# A nanobody against the helices and strand of a DUF4286 protein

On one face of a DUF4286 family protein from Flavobacteriales, a helical stretch runs beside a beta strand. Leucine, isoleucine, proline and phenylalanine side chains make much of this surface oily, while the strand offers backbone groups for hydrogen bonding. This was the surface covered by a designed nanobody (VHH).

The target sequence: MAILSITFHTEEHKINDWNSFLEEELLEIIKNFSRKYIISEVESEMLSEGKNTNVLLFFDNQSDRIYFLENELPHISNKIFDKFSESVLIFNTFLNKIESNI

The starting nanobody: QVQLVESGGGSVQAGGSLRLSCVASGDTSSLRFMGWFRQAPGKEREGVAALLTSSSATYYADSVKGRFTVSLDNAKNTVYLQMNSLKPEDTALYYCAASNVNFLSSNFRYIIKYWGQGTQVTVSA

This is the structural model for those sequences.
């Protein structure tokens, strides 16, 4: 099980616009990939301003995850940049499942 | 259509400093991501530091954090790597790298579109 963890960091003054974008556009984009996913608001005492939204995407294999990183995520990141510019930053990393009961 | 040319490599004793430069030329208007990789003999190429050209967002590998600084001069299309407190384990061939993606990744080798030829850094004990 290959996992892509994507974190969207949104500056404080754009949180309301981000919440609308998440509900109205990003959720539909993620659903159209026909993959298992978890979307979460990050809760952290280390975050003094802004908001982090995390998306876990689940892939059958590493090749599909690499394809998504190379070909699909750039389109999503460009759409976000067109609307938010530097007010939303995107970070991601690979996670490889060791164990789960869900 | 983008060429990356590194310079500034060399030999230095442990504790020393070096500054690497990478000049981008050609169709550079689409570059959104620039950074540095390194490859020591017998090891895989690894990401060292990177930045997004449109923001202050940067990434550093844990092994270099606090010692290396990546920066950009947009007017000169030049990315720099300031390397301080150098250690023998920093000995490697250092590559400039660039991409048109507008995000950071801890696995950013898969998103690199352009590679430089590399500049050697040797740190003696």
């Amino acid at each position: 099980m290959a996992i892509l963890s994507i974190t969207f960091h949104t500056e404080e003054h754009k949180i309301n616009d981000w919440n609308s974008f998440l509900e109205e556009e990003l959720l539909e984009i993620i659903k159209n990939f026909s993959r298992k996913y978890i979307i979460s608001e990050v809760e952290s005492e280390m975050l003094s301003e802004g908001k982090n939204t995390n998306v876990l995407l689940f892939f059958d294999n590493q090749s599909d995850r690499i394809y998504f990183l190379e070909n699909e995520l750039p389109h999503i990141s460009n759409k976000i940049f067109d609307k938010f510019s530097e007010s939303v930053l995107i970070f991601n990393t690979f996670l490889n499942k060791i164990e789960s009961n869900i | 259509q983008v060429q990356l040319v590194e310079s500034g490599g060399g030999s230095v004793q442990a504790g020393g400093s070096l500054r690497l430069s990478c000049v981008a030329s050609g169709d550079t208007s689409s570059l959104r991501f620039m950074g540095w990789f390194r490859q020591a003999p017998g090891k895989e190429r690894e990401g060292v530091a990177a930045l997004l050209t449109s923001s202050s967002a940067t990434y550093y590998a844990d092994s270099v954090k606090g010692r290396f600084t990546v920066s950009l001069d947009n007017a000169k299309n030049t990315v720099y790597l300031q390397m301080n407190s150098l250690k023998p384990e920093d000995t490697a061939l250092y590559y400039c790298a660039a991409s048109n993606v507008n995000f950071l990744s801890s696995n950013f080798r898969y998103i690199i579109k352009y590679w430089g030829q590399g500049t050697q850094v040797t740190v003696s004990a």

All structures and effects on binding described here were computed with a model, and none was measured. Residues are numbered sequentially along each chain, without an antibody numbering scheme.

At the start, the nanobody's CDR3 loop lay along the target's strand from Ile90 to Phe94 and reached across to helical residues between Ile66 and Phe81. Its CDR2 loop met the target's Phe81, Glu86 and Leu89. Each mutant was made from the best nanobody so far, the running best, and compared with it.

## Where CDR3 meets the target's Asn78 and Phe81

Asn102Arg put a long, positively charged side chain at a CDR3 position that had rested against the target's Phe81. The mutant ranked lower than the starting design. The arginine kept that contact and hydrogen bonded to the target's Asn78, but Ser54, Ser55 and Ala57 in CDR2 lost their contacts, which may have outweighed the gain.

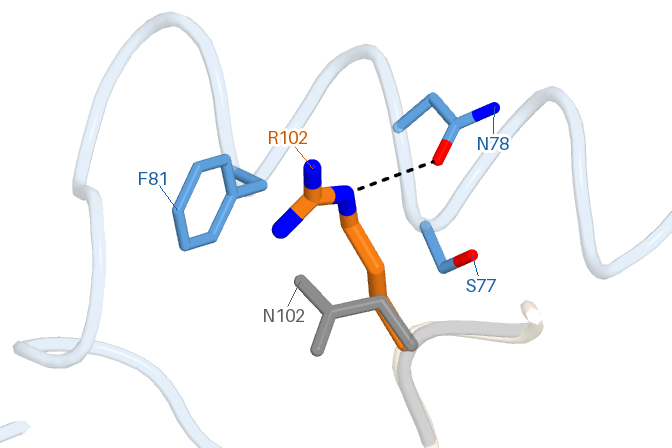
Asn102Arg, with the old side chain in gray, the new one in orange and the target's Ser77, Asn78 and Phe81 in blue. Only one of the repeated predictions is pictured each time, with dashes for its possible hydrogen bonds; the discussion ignores those that don't recur across predictions.

Asn102Arg + Arg109Glu paired the same mutation with a charge reversal at a CDR3 residue that had no lasting contact with the target. This was a better predicted binder, and both mutations were carried forward. Arg102 again engaged the target's Asn78 and Phe81, but in CDR2 only Ser54 lost its contact. Arg109Glu was the sole difference from the previous mutant. Since Glu109 made no steady contact either, it probably acted indirectly, perhaps through the shape of the loop.

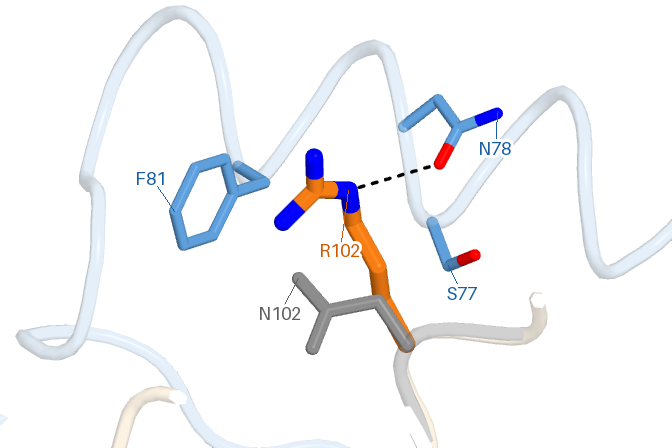
Asn102Arg in the double mutant, beside the target's Ser77, Asn78 and Phe81.

## Between the helices and the strand

Arg102Tyr + Ser105His replaced the arginine bonded to the target's Asn78 and a serine bonded to the target's Asn92. The modelled interaction got much weaker. Both rings found surfaces to touch: Tyr102 lay against the target's Ser77, Asn78 and Phe81, and His105 against its Leu69 and Asn92 to Phe94. However, the hydrogen bonds at both positions disappeared, and the nanobody's Asn107 let go of the target's Phe94. The histidine may have crowded the loop, though either mutation could have been responsible.

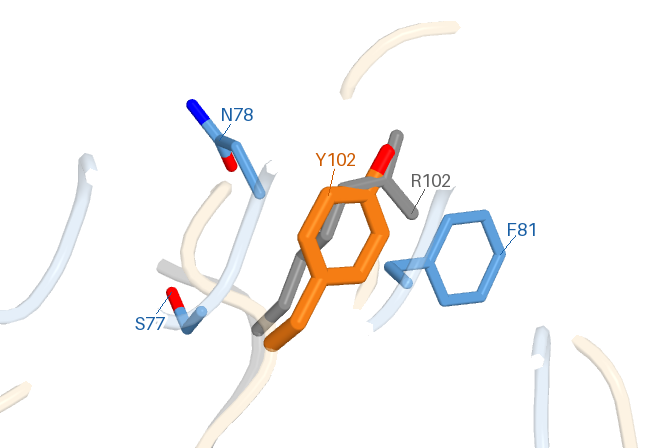
Arg102Tyr with the target's Ser77, Asn78 and Phe81.

In Phe103Tyr + Ser105Met, the same serine became a long, nonpolar residue, and a hydroxyl was added to a ring nestled among the target's Leu69, Leu73, Pro74 and Ile90. The pair ranked far lower. The model could not place the nanobody reliably, so there were no new contacts to interpret and no way to separate the mutations.

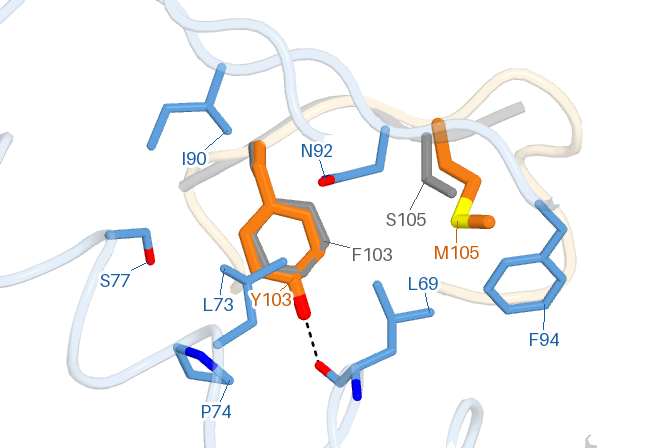
Phe103Tyr + Ser105Met with the target's Leu69, Leu73, Pro74, Ser77, Ile90, Asn92 and Phe94.

Ser105Ile changed only the serine bonded to the target's Asn92. It was a much poorer predicted binder, again with an uncertain position on the target. Isoleucine is bulkier than serine and has no hydroxyl, so crowding and the loss of a hydrogen bond were both plausible causes.

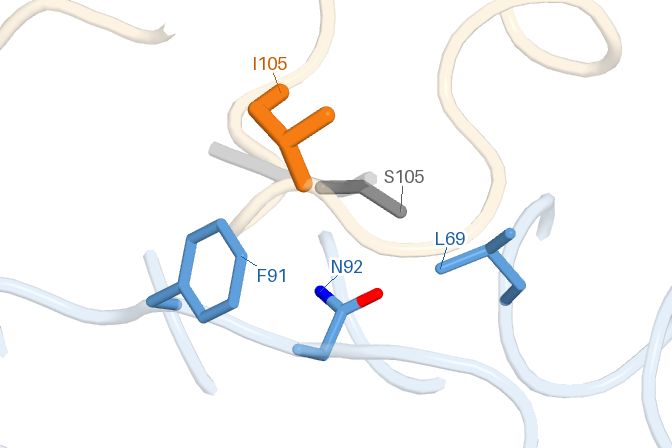
Ser105Ile laid onto the earlier design's pose, near the target's Leu69, Phe91 and Asn92.

Phe103Tyr + Tyr110His altered two aromatic residues, the first in the hydrophobic pocket around the target's Leu73 and the second lying across its Ile66, Leu69 and Phe94. By the score, this mutant was far inferior. Tyr103 stayed in the pocket and hydrogen bonded to the backbone of the target's Leu69, while His110 no longer reached that leucine. Burying a hydroxyl means stripping away its water, a cost the new bond may not have repaid, and the smaller ring at position 110 may have added to the loss.

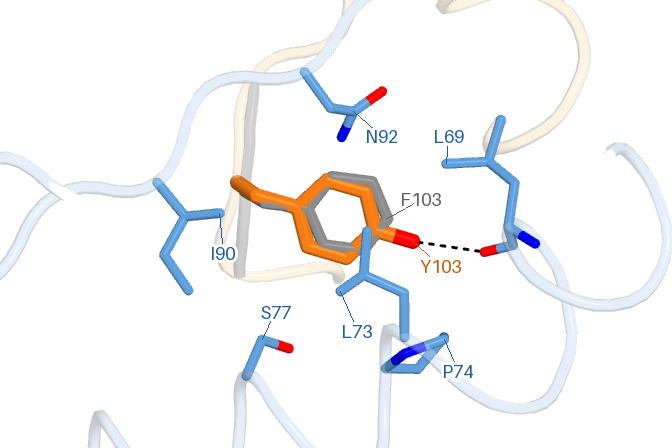
Phe103Tyr among the target's Leu69, Leu73, Pro74, Ser77, Ile90 and Asn92.

## Along the strand

Ala57Val enlarged a CDR2 side chain that touched the target's Leu89. The change was expected to reduce affinity sharply. Valine still touched that leucine, and the nanobody's Ser54 even gained a hydrogen bond to the target's Glu86, so the contacts did not explain the result.

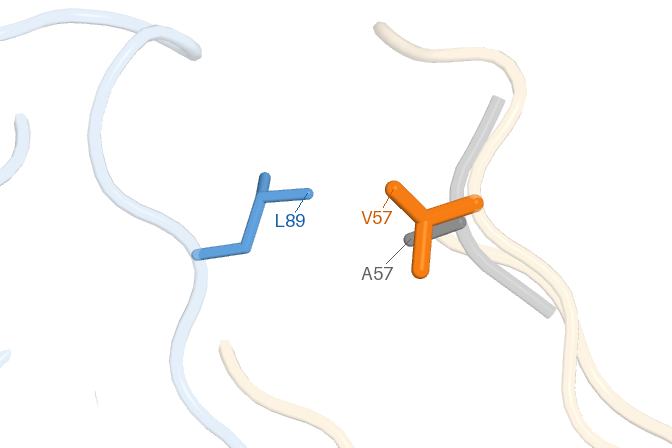
Ala57Val next to the target's Leu89.

Ser106Ala removed the hydroxyl from a CDR3 residue that hydrogen bonded to the target's Thr93 and paired backbone to backbone with its Asn92. The modelled interaction got stronger, and Ala106 joined Arg102 and Glu109 in the running best. The backbone pairing survived, and the alanine settled against the target's Phe91 and Thr93, while the nanobody's Leu104 lost its contact with that phenylalanine. A small nonpolar group probably suited this spot better than a hydroxyl, which can bond just as readily with water.

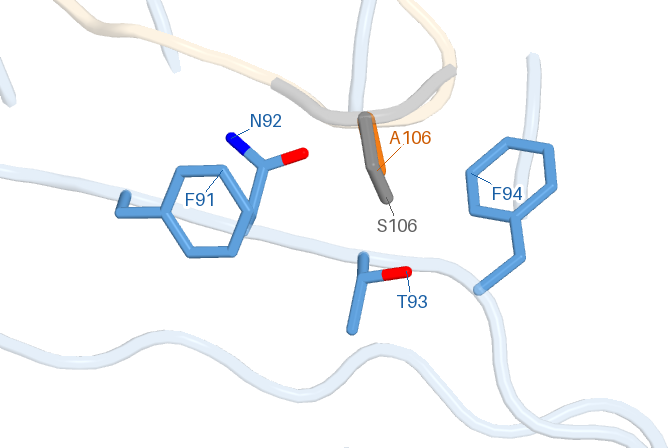
Ser106Ala alongside the target's Phe91, Asn92, Thr93 and Phe94.

## Around the target's Leu69 and Ile90

Ser105Thr + Tyr110Glu added a methyl group to the serine facing the target's Asn92 and put an acid in place of the ring covering its Ile66, Leu69 and Phe94. The mutant ranked far below the running best. Thr105 still hydrogen bonded to the asparagine, and Glu110 touched the same oily patch, but its negative charge now sat near the target's Glu70. A contact between the nanobody's Tyr59 and the target's Phe91 was also lost. Charge repulsion and poor hydrophobic cover were likely contributors, although a cost from threonine could not be excluded.

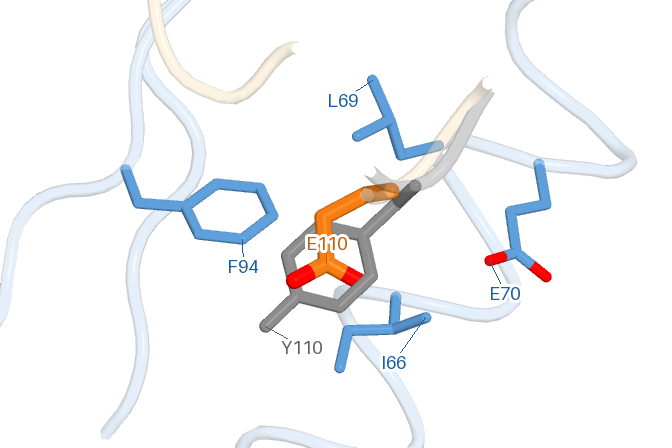
Tyr110Glu with the target's Ile66, Leu69, Glu70 and Phe94.

Tyr110His, this time alone, placed a smaller, more polar ring on that patch. The result was a poorer predicted binder. Histidine held on to the target's Ile66 and Phe94 but lost Leu69, suggesting that the larger ring covered this surface more effectively.

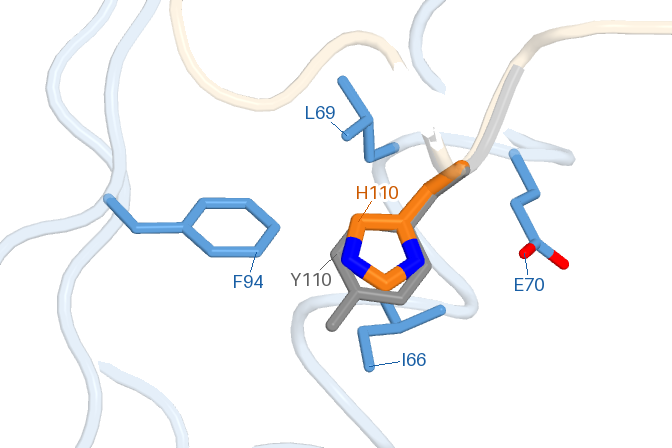
Tyr110His facing the target's Ile66, Leu69, Glu70 and Phe94.

Arg102Ile + Ser105His exchanged the side chains that hydrogen bonded to the target's Asn78 and Asn92. The combination was far inferior by the score, and the model settled on no dependable arrangement of the complex. The isoleucine's share was unknown, but the result fitted the pattern of the other mutants with a larger residue at position 105.

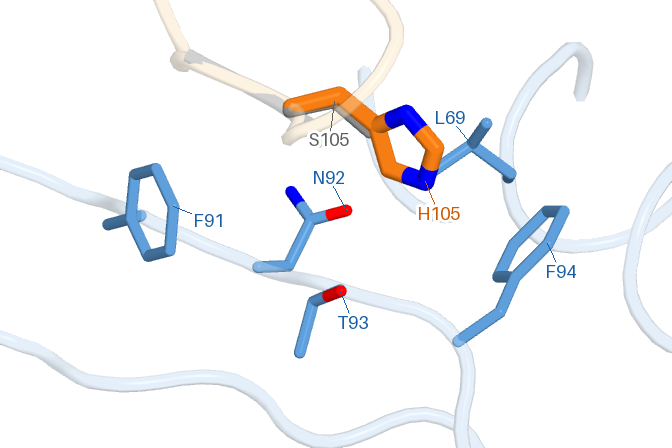
Ser105His with the target's Leu69, Phe91, Asn92, Thr93 and Phe94.

Phe103Lys swapped the ring held among the target's Leu69, Leu73, Pro74 and Ile90 for a flexible, charged chain. The modelled interaction became far weaker, and the nanobody's placement was uncertain. These nonpolar neighbors presumably offered little to compensate for burying a charge.

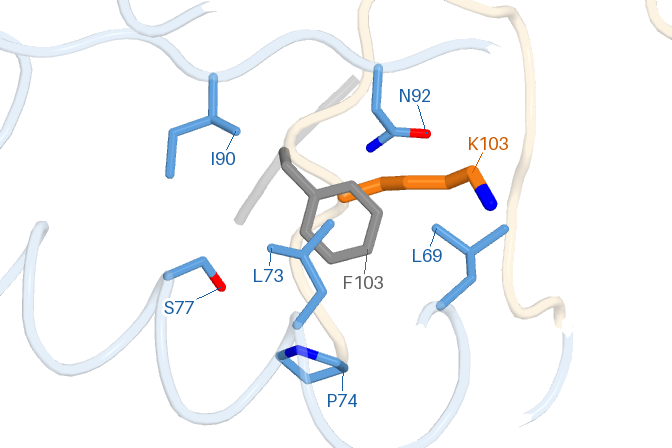
Phe103Lys laid onto the earlier design's pose, with the target's Leu69, Leu73, Pro74, Ser77, Ile90 and Asn92.

Leu104Gln gave a polar side chain to a residue whose backbone paired with the target's Ile90 and Asn92. This mutant ranked much lower. The backbone bonds remained and glutamine touched the target's Phe91, yet Ser55, Ala57 and Tyr59 in CDR2 all lost their contacts. Leucine may therefore have helped hold the two loops in an arrangement that let both reach the target.

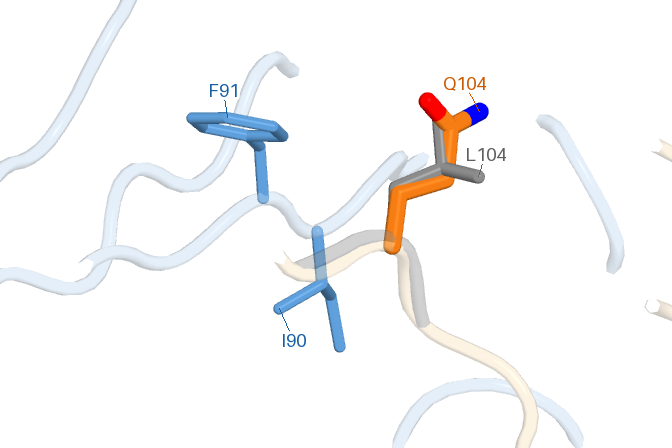
Leu104Gln beside the target's Ile90 and Phe91.

Phe103Thr brought a small, uncharged residue into the pocket between the target's Leu69, Leu73, Pro74 and Ile90. A large reduction in affinity was predicted, with no trustworthy binding geometry. Threonine was probably too short and too polar to fill the space, which suggested that charge had not been lysine's only drawback.

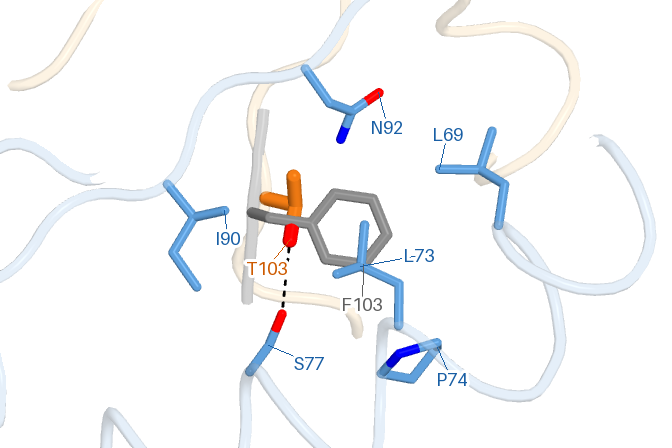
Phe103Thr laid onto the earlier design's pose, amid the target's Leu69, Leu73, Pro74, Ser77, Ile90 and Asn92.

Tyr110Phe took just the hydroxyl off the ring lying on the target's Ile66, Leu69 and Phe94. It ranked lower than the running best. Phenylalanine kept those contacts, but elsewhere the nanobody's Ser55 parted from the target's Glu86, and its Val101 from the target's Pro74. The hydroxyl may have subtly influenced how the nanobody sat.

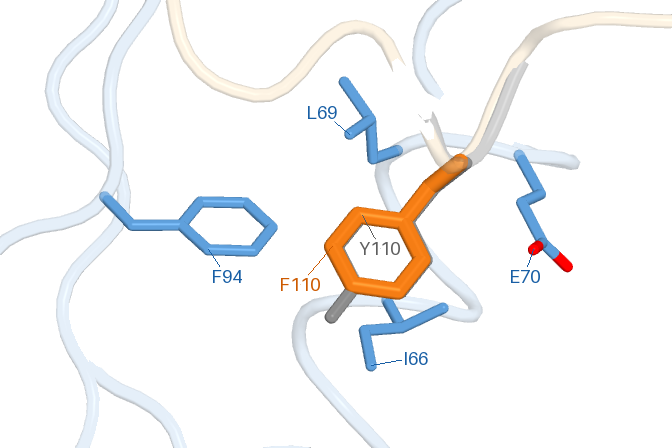
Tyr110Phe against the target's Ile66, Leu69, Glu70 and Phe94.

## The target's Pro74 and the nanobody's CDR1

Val101Thr replaced a methyl group with a hydroxyl on the CDR3 residue that leaned on the target's Pro74. The mutant was a far poorer predicted binder. Threonine made no stable contact with the target, although the nanobody's Leu104 regained its contact with the target's Phe91. Because valine and threonine have nearly the same shape, the loss of hydrophobic character was the likely cause.

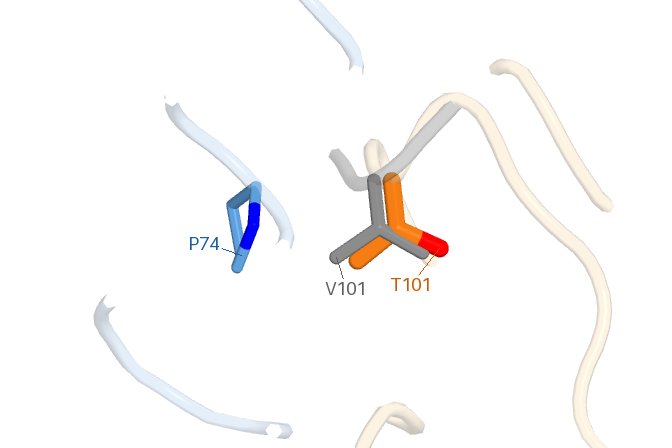
Val101Thr near the target's Pro74.

Phe33Leu shrank a CDR1 residue that had no persistent contact with the target. This mutant was superior by the score and became the running best. Leu33 made no steady contact either, and the only addition was in CDR3, where Ile111 now touched the target's Glu70. The contacts offered little explanation, though repacking within the nanobody may have shifted CDR3.

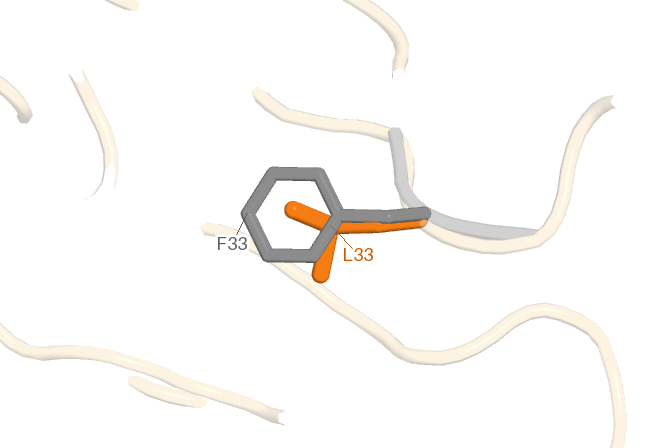
Phe33Leu, with no target residue close enough to be drawn.

## The interface as a whole

The best design overall carried Phe33Leu + Asn102Arg + Ser106Ala + Arg109Glu. It ranked far higher than the starting nanobody, and its interface was predicted with confidence.

Its sequence: QVQLVESGGGSVQAGGSLRLSCVASGDTSSLRLMGWFRQAPGKEREGVAALLTSSSATYYADSVKGRFTVSLDNAKNTVYLQMNSLKPEDTALYYCAASNVRFLSANFEYIIKYWGQGTQVTVSA

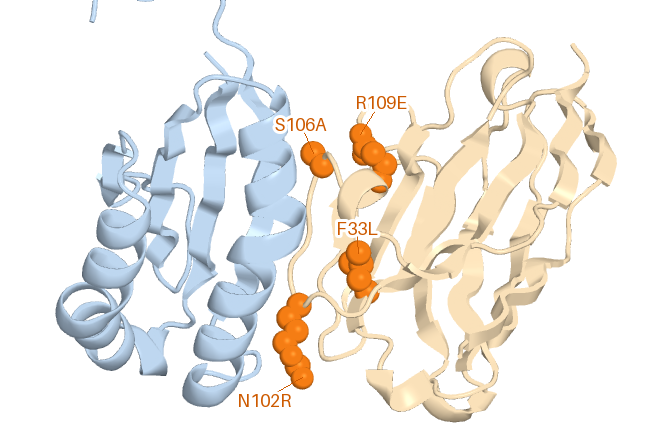
The final complex, with the target in pale blue, the nanobody in pale orange and the side chains that differ from the start as orange spheres.

The predictions favored a binder that paired its backbone with the target's strand and covered the neighboring oily surface. Nanobody positions 104 and 106 supplied the pairing with the target's Ile90 and Asn92, with leucine preferred at 104 and alanine at 106. Between them, the small Ser105 hydrogen bonded to the target's Asn92. Every mutant that enlarged this serine ranked far lower, though only isoleucine was tried alone.

For hydrophobic cover, the model favored phenylalanine at 103 in the pocket formed by the target's Leu69, Leu73, Pro74 and Ile90, valine at 101 against its Pro74, and tyrosine at 110 over its Ile66, Leu69 and Phe94. In CDR2, alanine was preferred to valine at 57. Positions outside the contact surface mattered too: leucine was favored at 33, and arginine at 102 came out ahead only when accompanied by Glu109.

The changes to avoid, according to the predictions, were polar or charged side chains at nanobody positions 101, 103 and 104, extra bulk at 57 and 105, and probably an acid near the target's Glu70. A new hydrogen bond was no guarantee of a better predicted binder, especially when existing contacts were lost along the way.